Q: A tryptophan sits in a loop of this target, flanked by arginines and a glutamate. The protein is a bacterial DUF3565 domain-containing protein, and its partner is an 81-residue minibinder.

Target: MPASTQPGKPQPIHGFHQDEHGDWVAELACGHGQHVRHRPPWELRPWVSTEEGRHAQLGLILYCVRCLEPEDSPSTK

Starting binder: SPSELLIAKMDVFDYYIEKAKRLRRLVKKAPSKKNIRKLIEARRTAEIMAMDIRMDIHKYVPESQKEDLLNFVNGLLDLIQ

A model of the two together, with the target as the first chain:
């Protein structure tokens, strides 16, 4: 399989916040933040738009891309 | 499933697009061979992901949505040049 089949290290979602542009960021157990965007034409995660949808995702696994990177990589915030 | 895989690839793509944006700002503020190399690598990784994603769009996305999605992916690549 090409390198694109390694989505990241599995991490439970502990919370969410919006970045300075209003885009949602999942707060992962590893301490990293990872964007969980949902906007046209890319409507992959309709749950992100509501507090109830986000709350339902707490504790579920998101694959952290940053965890696969060397230590010097810029942080996603 | 194909849509779950495409979602995961889009997360990786989004990560490298955002990384390239941050590195472009860093290079503008603090140009160095190391920072420029990091920027080139992030752009290259985003380009590789975009090629993979475009293949999946052609294979799995309904015809009515293909053009909009392809334009979106290509537009993100344009932002980091």
């Amino acid at each position: 399989m090409p390198a694109s089949t390694q989505p990241g290290k599995p991490q439970p979602i502990h919370g969410f916040h919006q970045d300075e542009h209003g885009d949602w960021v999942a707060e992962l157990a590893c301490g990293h933040g990872q964007h969980v965007r949902h906007r046209p034409p890319w409507e992959l995660r309709p749950w992100v738009s509501t507090e109830e949808g986000r709350h339902a995702q707490l504790g579920l696994i998101l694959y952290c891309v940053r965890c696969l990177e060397p230590e010097d990589s810029p942080s996603t915030k | 499933s194909p849509s779950e895989l495409l979602i995961a690839k889009m997360d990786v793509f989004d990560y490298y697009i955002e990384k390239a944006k941050r590195l472009r700002r860093l290079v503008k503020k603090a140009p160095s061979k190391k920072n420029i190399r990091k920027l080139i690598e992030a752009r290259r990784t985003a380009e590789i992901m975009a090629m993979d994603i475009r293949m999946d769009i052609h294979k799995y996305v309904p015809e009515s949505q293909k053009e909009d999605l392809l334009n979106f992916v290509n537009g993100l690549l344009d932002l980091i040049q």

How do they meet?

A: Every structure and outcome here is a computer prediction, with nothing measured. The binder's first helix lies against the target's Pro7, Leu44 and Val65 and forms salt bridges with its Arg37, Arg45 and Glu69. The third helix reaches the target's Pro41 and that tryptophan, Trp42. Each round is compared with the baseline, the best design so far.

Q: The first round is K9V+D14I, in helix 1. Lys9 has no stable partner, while Asp14 pairs with target Arg37. Does this favour binding or disfavour it?

A: It strongly disfavours predicted binding, and no reliable pose emerges. Isoleucine cannot balance an arginine's charge, a plausible cause, though the replacements aren't separated.

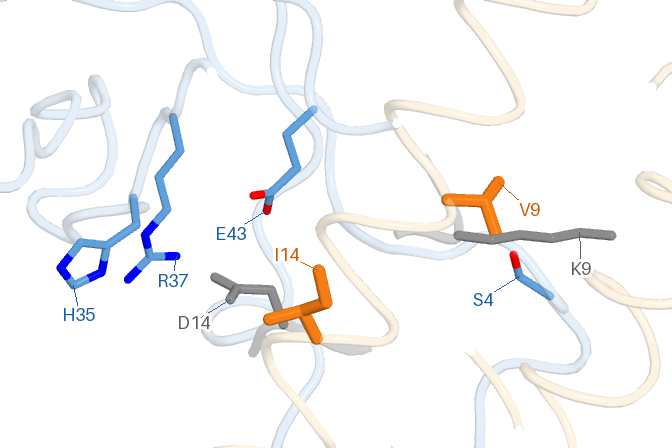
D14I and K9V near target Ser4, His35 and Arg37, with old side chains gray, new ones orange and target residues blue. Each close-up shows one of several predicted models, with close polar atoms joined by dashes; the text follows the consensus of the predictions, so the two can differ.

Q: What's the verdict on D14Y+F72Y? Asp14 has that salt bridge, and Phe72 in helix 3 rests on target Pro41 and Trp42.

A: Unfavourable, with far weaker binding expected and no dependable placement. Tyrosine removes the charge at 14 and adds a hydroxyl to a nonpolar contact at 72; either could be costly.

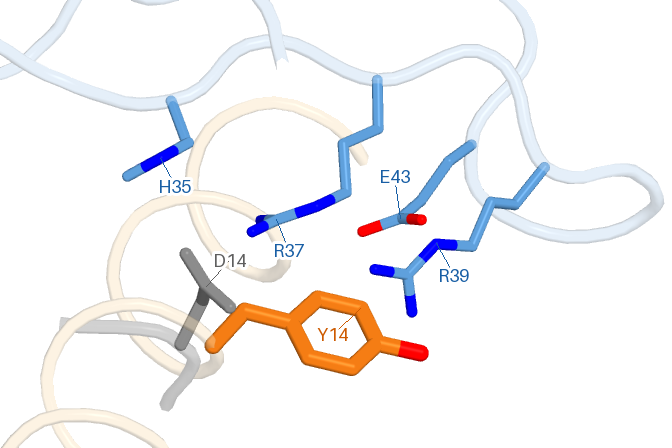
D14Y beside target His35, Arg37 and Arg39.

Q: In Y15K+Y16F+F72T, both tyrosines hydrogen-bond to target Glu69, Tyr15 also lies against target Val65 and Arg66, and Phe72 meets the tryptophan loop. How would you characterise the impact on the bound state?

A: The modelled complex is greatly destabilised, its geometry uncertain. Both tyrosine hydroxyls and two aromatic rings vanish together, so the blame can't be assigned.

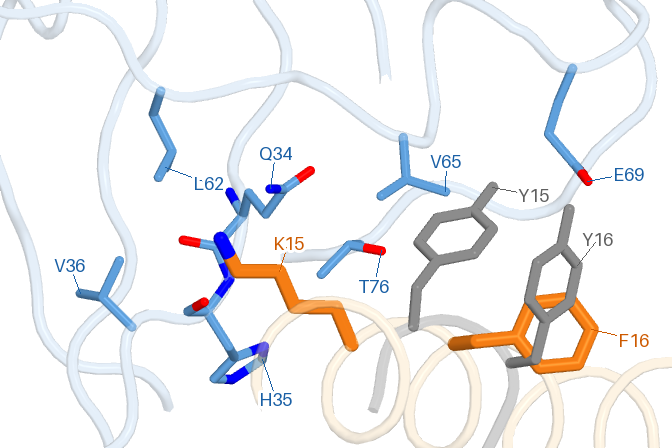
Y15K and Y16F laid onto the earlier pose, near target Val65 and Glu69.

Q: Does M49K+L69G favour binding or disfavour it? Met49 in helix 2 has no lasting contact; Leu69 in helix 3 leans on target Pro41.

A: Favours it, by prediction, and both replacements enter the baseline. Lys49 stays free, and Gly69 grazes target Trp42. The binder shifts, bringing its Ile7 and Met10 against target Glu43, while its Tyr16 leaves target Glu69. Removing leucine's bulk may allow that resettling, though the glycine isn't tested alone.

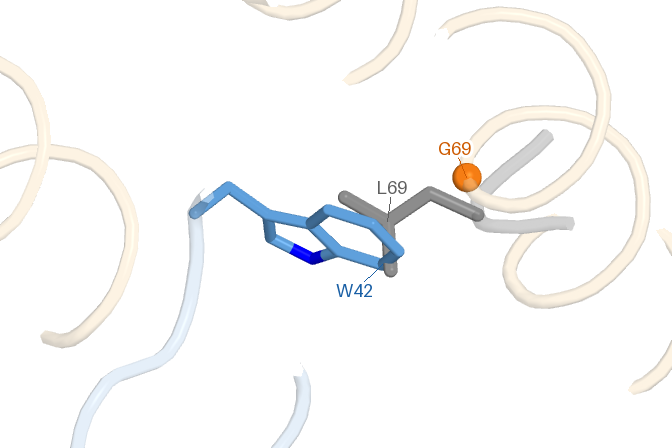
L69G near target Trp42, with the old binder laid onto the new pose.

Q: What's the verdict on Y15M+E18K+Q65M? Tyr15 holds target Val65, Arg66 and Glu69, Glu18 touches target His35, and Gln65 in helix 3 meets target Pro41.

A: Unfavourable, with much weaker predicted binding in a different pose. Met15 moves to target Pro7 and Tyr63, Met65 touches target Pro41 and Trp42, and Lys18 approaches target Arg37. Charge repulsion and the lost tyrosine hydrogen bond are both suspects.

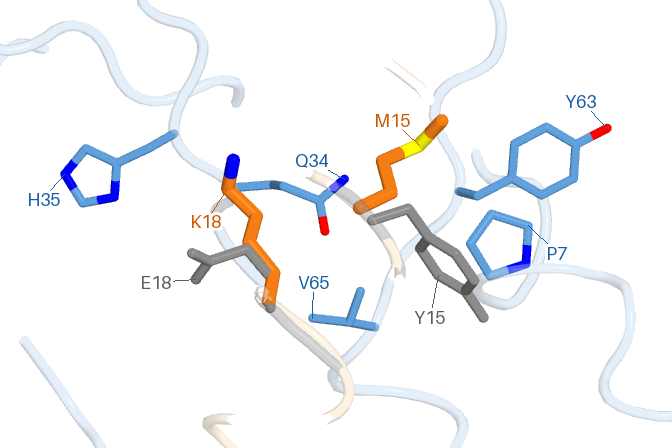
Y15M and E18K near target Pro7, His35 and Tyr63, with the old binder laid onto the new pose.

Q: How does I7M+K38R affect the bound state? Ile7 in helix 1 nestles against target Glu43, Leu44 and Arg45; Lys38 in helix 2 pairs with target Asp72.

A: It is predicted to be stabilised, so both carry forward. Met7 keeps the same neighbours, Arg38 only brushes the aspartate, and binder Phe72 leaves target Trp42. Flexible methionine may fit better than branched isoleucine, but the contacts don't explain the gain.

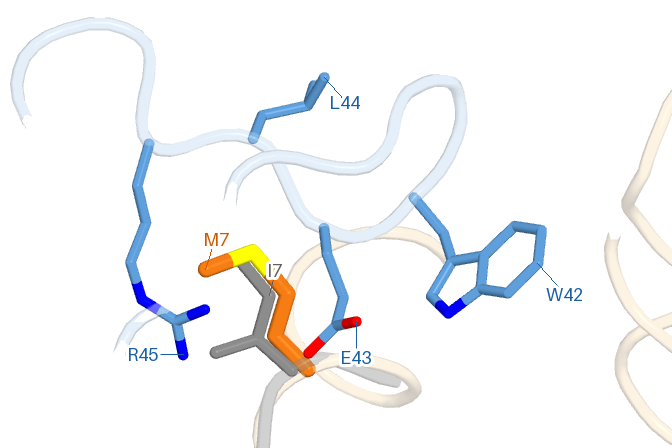
I7M against target Glu43, Leu44 and Arg45.

Q: Take R22K+D68S+L79F. Arg22 in helix 1 pairs with target Glu69 beside target Arg66. In helix 3, Asp68 skims target Arg39 and Leu79 meets target His21. Is binding favoured or disfavoured?

A: Neither, it seems from the prediction, and the baseline stays. Lys22 and Phe79 lose their partners, while in a shifted pose Ser68 hydrogen-bonds to target Trp42 and binder Asp14 pairs with target Arg39. Gains and losses may cancel.

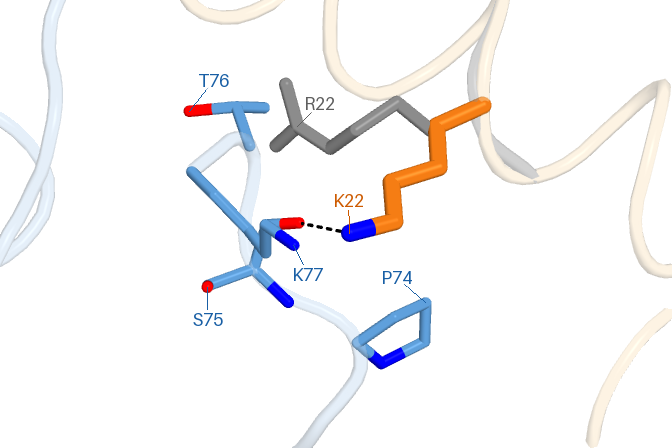
R22K near target Pro74 to Lys77, with the old binder laid onto the new pose.

Q: What's the verdict on T45N+K49N, at two helix 2 positions without regular target contact?

A: Neutral. Computed binding is essentially unchanged, and the pair isn't kept. Neither asparagine engages the target, which is probably why.

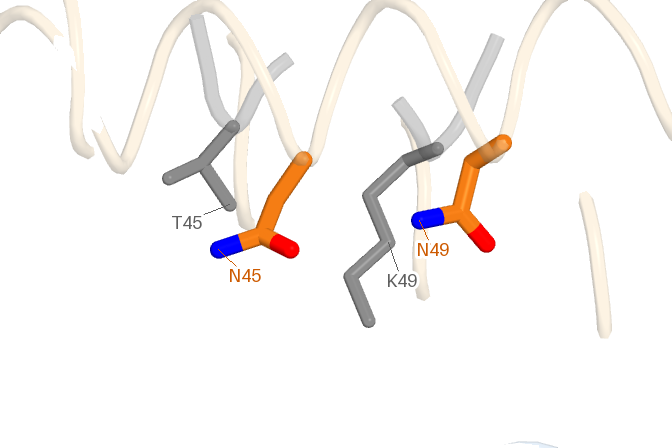
T45N and K49N, with no target residue close enough to draw.

Q: In L6K+K21R, both in helix 1, Leu6 rests on target Trp42 and Lys21 is unengaged. What is the impact on the bound state?

A: It is sharply destabilised in the model. The pose shifts and Lys6 loses the tryptophan. Arg21 forms salt bridges with target Asp19 and Glu20 but sits near target Arg37. Lost packing or repulsion may outweigh the new pairings.

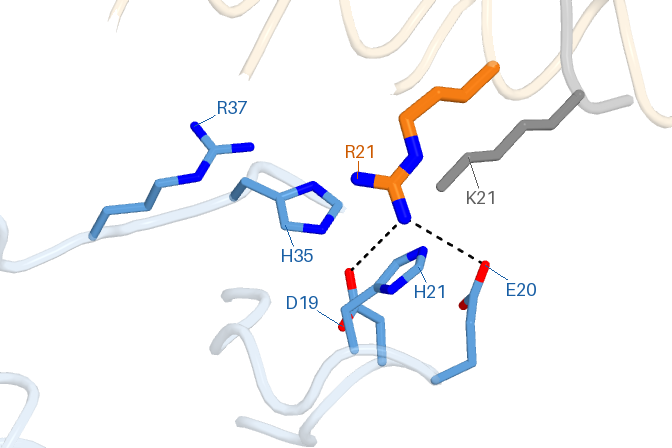
K21R among target Asp19, Glu20 and Arg37.

Q: Does Y15R+P62L favour binding or disfavour it? Tyr15 still holds target Val65, Arg66 and Glu69; Pro62, in a binder loop, just reaches target Pro41.

A: It heavily disfavours predicted binding, leaving no trustworthy pose. Arginine would replace a well-packed ring with positive charge near target Arg66, the likelier cause, although Leu62 may contribute.

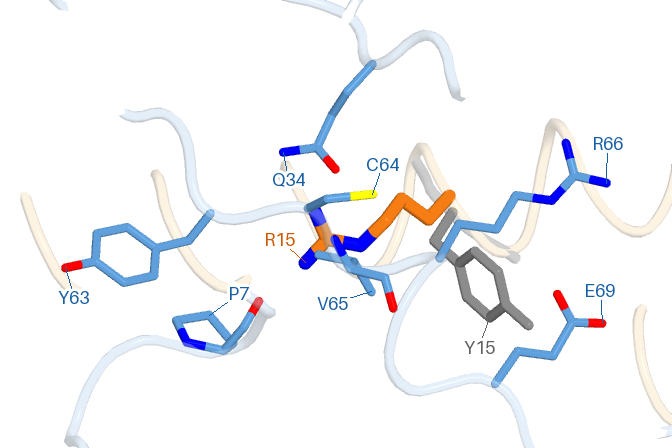
Y15R laid onto the earlier pose, near target Val65, Arg66 and Glu69.

Q: What's the verdict on V12A+F13L+K49N? Val12 in helix 1 touches target Pro7, while Phe13 and Lys49 have no consistent partners.

A: Favourable: predicted binding improves, and all three join the baseline. Ala12 lightly touches target Pro7 and Val65; Leu13 and Asn49 remain unengaged. The binder shifts so that its Leu5 and Lys9 meet target Pro7 and its Ala8 meets target Tyr63, while its Leu6 leaves target Trp42. A smaller residue at 12 may let the helix settle closer, but its effect isn't isolated.

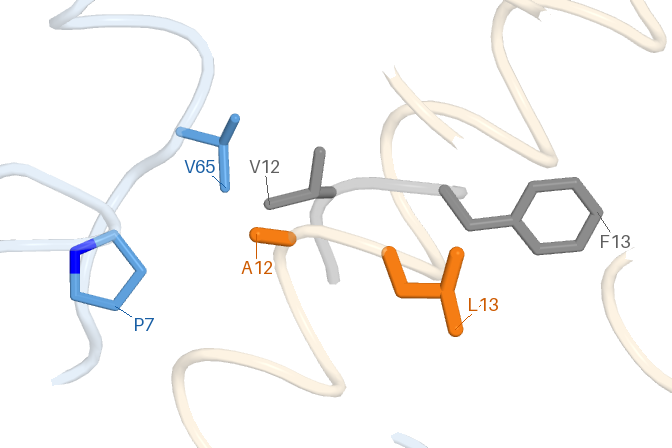
V12A and F13L near target Pro7 and Val65.

Q: How would you characterise the impact of E18S+F72M? Glu18 now touches target His35 and pairs with target Arg37; Phe72 lies against target Arg39, Trp42 and Glu43.

A: The computed bound state is much less stable. Ser18 has no partner, Met72 retains only the tryptophan, and binder Asp68 loses its hydrogen bond to that residue. The missing charge and missing ring could both matter.

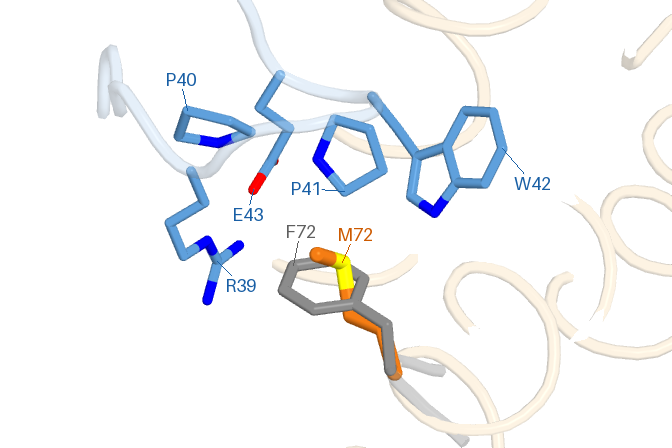
F72M beside target Arg39, Trp42 and Glu43.

Q: Is binding favoured or disfavoured by S1P+K34E? Ser1 is free at the binder's tip, and Lys34 in helix 2 grazes target Ser73.

A: Neither, the prediction suggests, so the baseline stands. Pro1 brushes target Leu44, binder Pro2 gains target Trp42 and Leu44, and Glu34 has no partner. These peripheral contacts seem to add little.

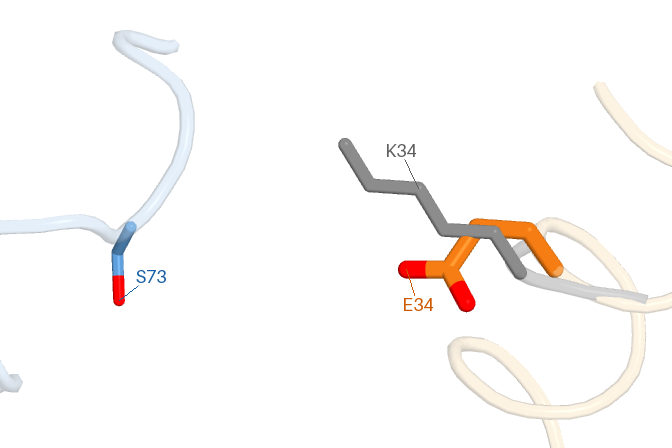
K34E near target Ser73.

Q: What's the verdict on Y15H+Y16R? In this baseline, both tyrosines lie against target Val65 and hydrogen-bond to target Glu69.

A: Unfavourable, with far weaker binding predicted. His15 keeps the tyrosine's contacts, but Arg16 loses the glutamate and scarcely reaches the valine. Binder Glu18 also loses target His35 and Arg37. This patch may need aromatic packing more than an opposite charge, though histidine could share the blame.

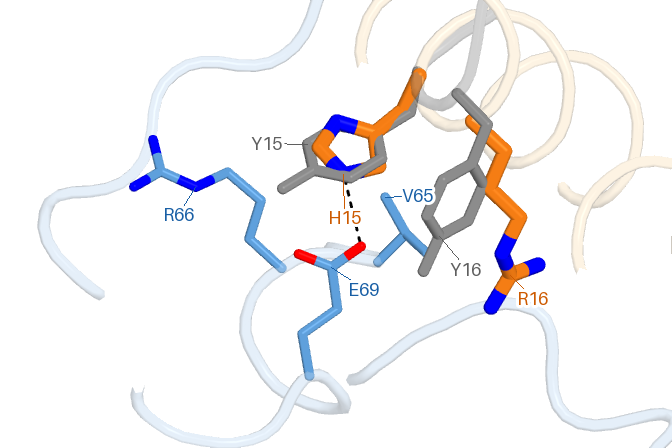
Y15H and Y16R by target Val65, Arg66 and Glu69.

Q: How does A12K+K19E affect the bound state? Ala12 skims target Pro7 and Val65, and Lys19, further along helix 1, pairs with target Glu69.

A: It is severely destabilised in the prediction. Lys12 hydrogen-bonds to the backbone of target Ser4 and Gln6, but the pose shifts and binder Leu5 and Ala8 leave target Pro7. Glu19 loses the salt bridge. Crowding at 12 and charge reversal at 19 are both plausible causes.

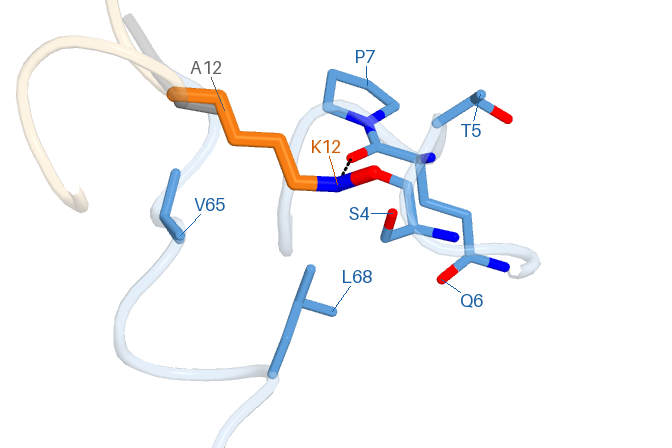
A12K among target Ser4, Gln6, Pro7 and Val65.

Q: Does K9W+F72N favour binding or disfavour it? Lys9 rests on target Pro7, and Phe72 on target Arg39, Trp42 and Glu43.

A: Disfavours it, as modelled. Trp9 touches target Gln6 and Pro7. Asn72 keeps target Trp42 and hydrogen-bonds to its backbone, but gives up the other neighbours, and binder Leu5 leaves target Pro7. The new contacts may not repay the lost packing.

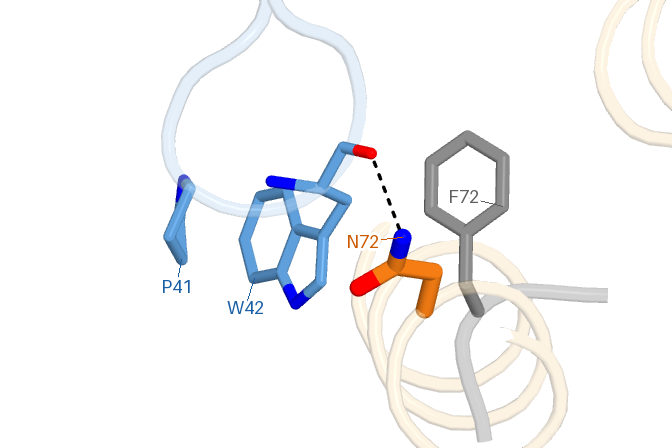
F72N near target Pro41 and Trp42, with the old binder laid onto the new pose.

Q: What's the verdict on D11E+L76F? Asp11 in helix 1 pairs with target Arg45; Leu76 in helix 3 just reaches target Arg39 and Glu43.

A: Unfavourable: expected binding falls steeply. Glu11 keeps the salt bridge and Phe76 meets target Arg39, yet binder Leu5, Ala8 and Lys9 lose contacts around target Pro7 and Tyr63. Either larger side chain might lever that end of helix 1 away.

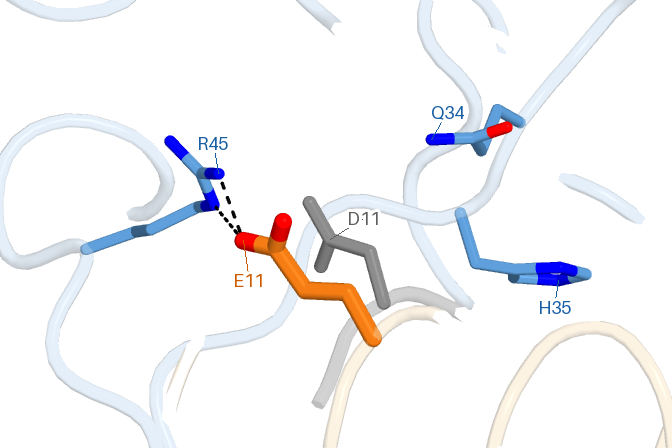
D11E beside target Gln34, His35 and Arg45.

Q: In K9H+M10R+D11K, the old residues meet target Pro7, Glu43 and Arg45, respectively. How would you characterise the impact on the bound state?

A: It is predicted to be greatly destabilised, with no credible pose. Lys11 would turn a salt bridge into repulsion, a likely cause, though the other replacements may add to it.

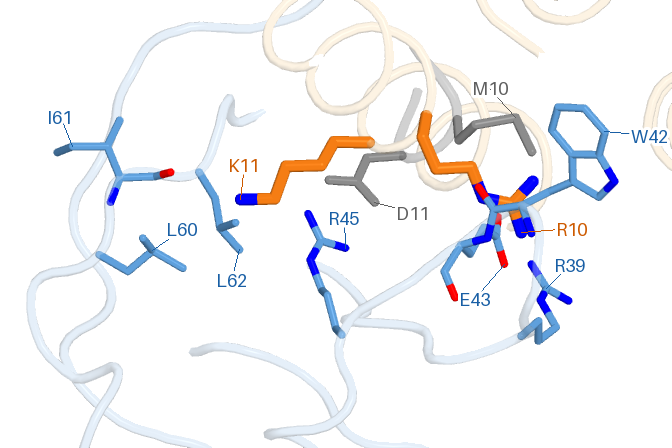
D11K and M10R laid onto the earlier pose, near target Glu43 and Arg45.

Q: Which design comes out best overall?

A: The one carrying I7M+V12A+F13L+K38R+M49N+L69G, with position 49 passing through lysine. It is predicted to bind far better than the start, through a confidently modelled interface.

Its sequence: SPSELLMAKMDALDYYIEKAKRLRRLVKKAPSKKNIRRLIEARRTAEINAMDIRMDIHKYVPESQKEDGLNFVNGLLDLIQ

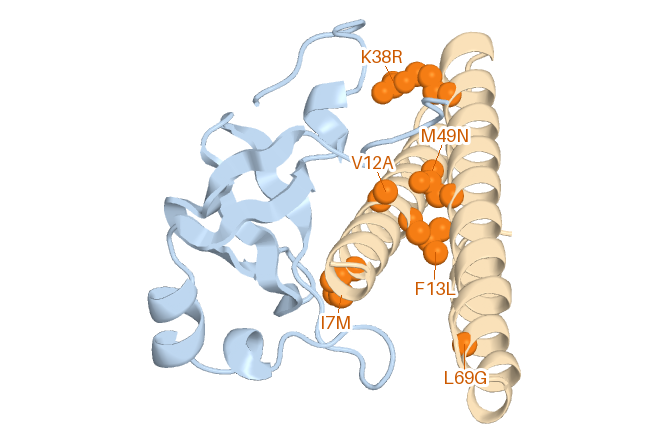
The final complex, with the target pale blue, the binder pale orange and side chains that differ from the start as orange spheres.

Q: So what does this target want from a binder?

A: The predictions favour a first helix with matching charges: Asp11 facing target Arg45, Asp14 facing target Arg37 and Arg39, Glu18 facing target Arg37, and Lys19 facing target Glu69. They favour tyrosines at binder positions 15 and 16, which cover target Val65 while hydrogen-bonding to target Glu69. Alanines at 8 and 12 appear to leave room for target Pro7, and methionines at 7 and 10 lie along target Glu43.

From helix 3, they favour Phe72 against target Trp42, supported by binder Gln65 and Asp68, with little bulk at 69. Because the replacements come in groups, each preference is an inference. The predictions argue against removing or reversing the matched charges, replacing the aromatic rings at 15, 16 and 72, or enlarging binder positions 11 and 12, even where that offers a new contact.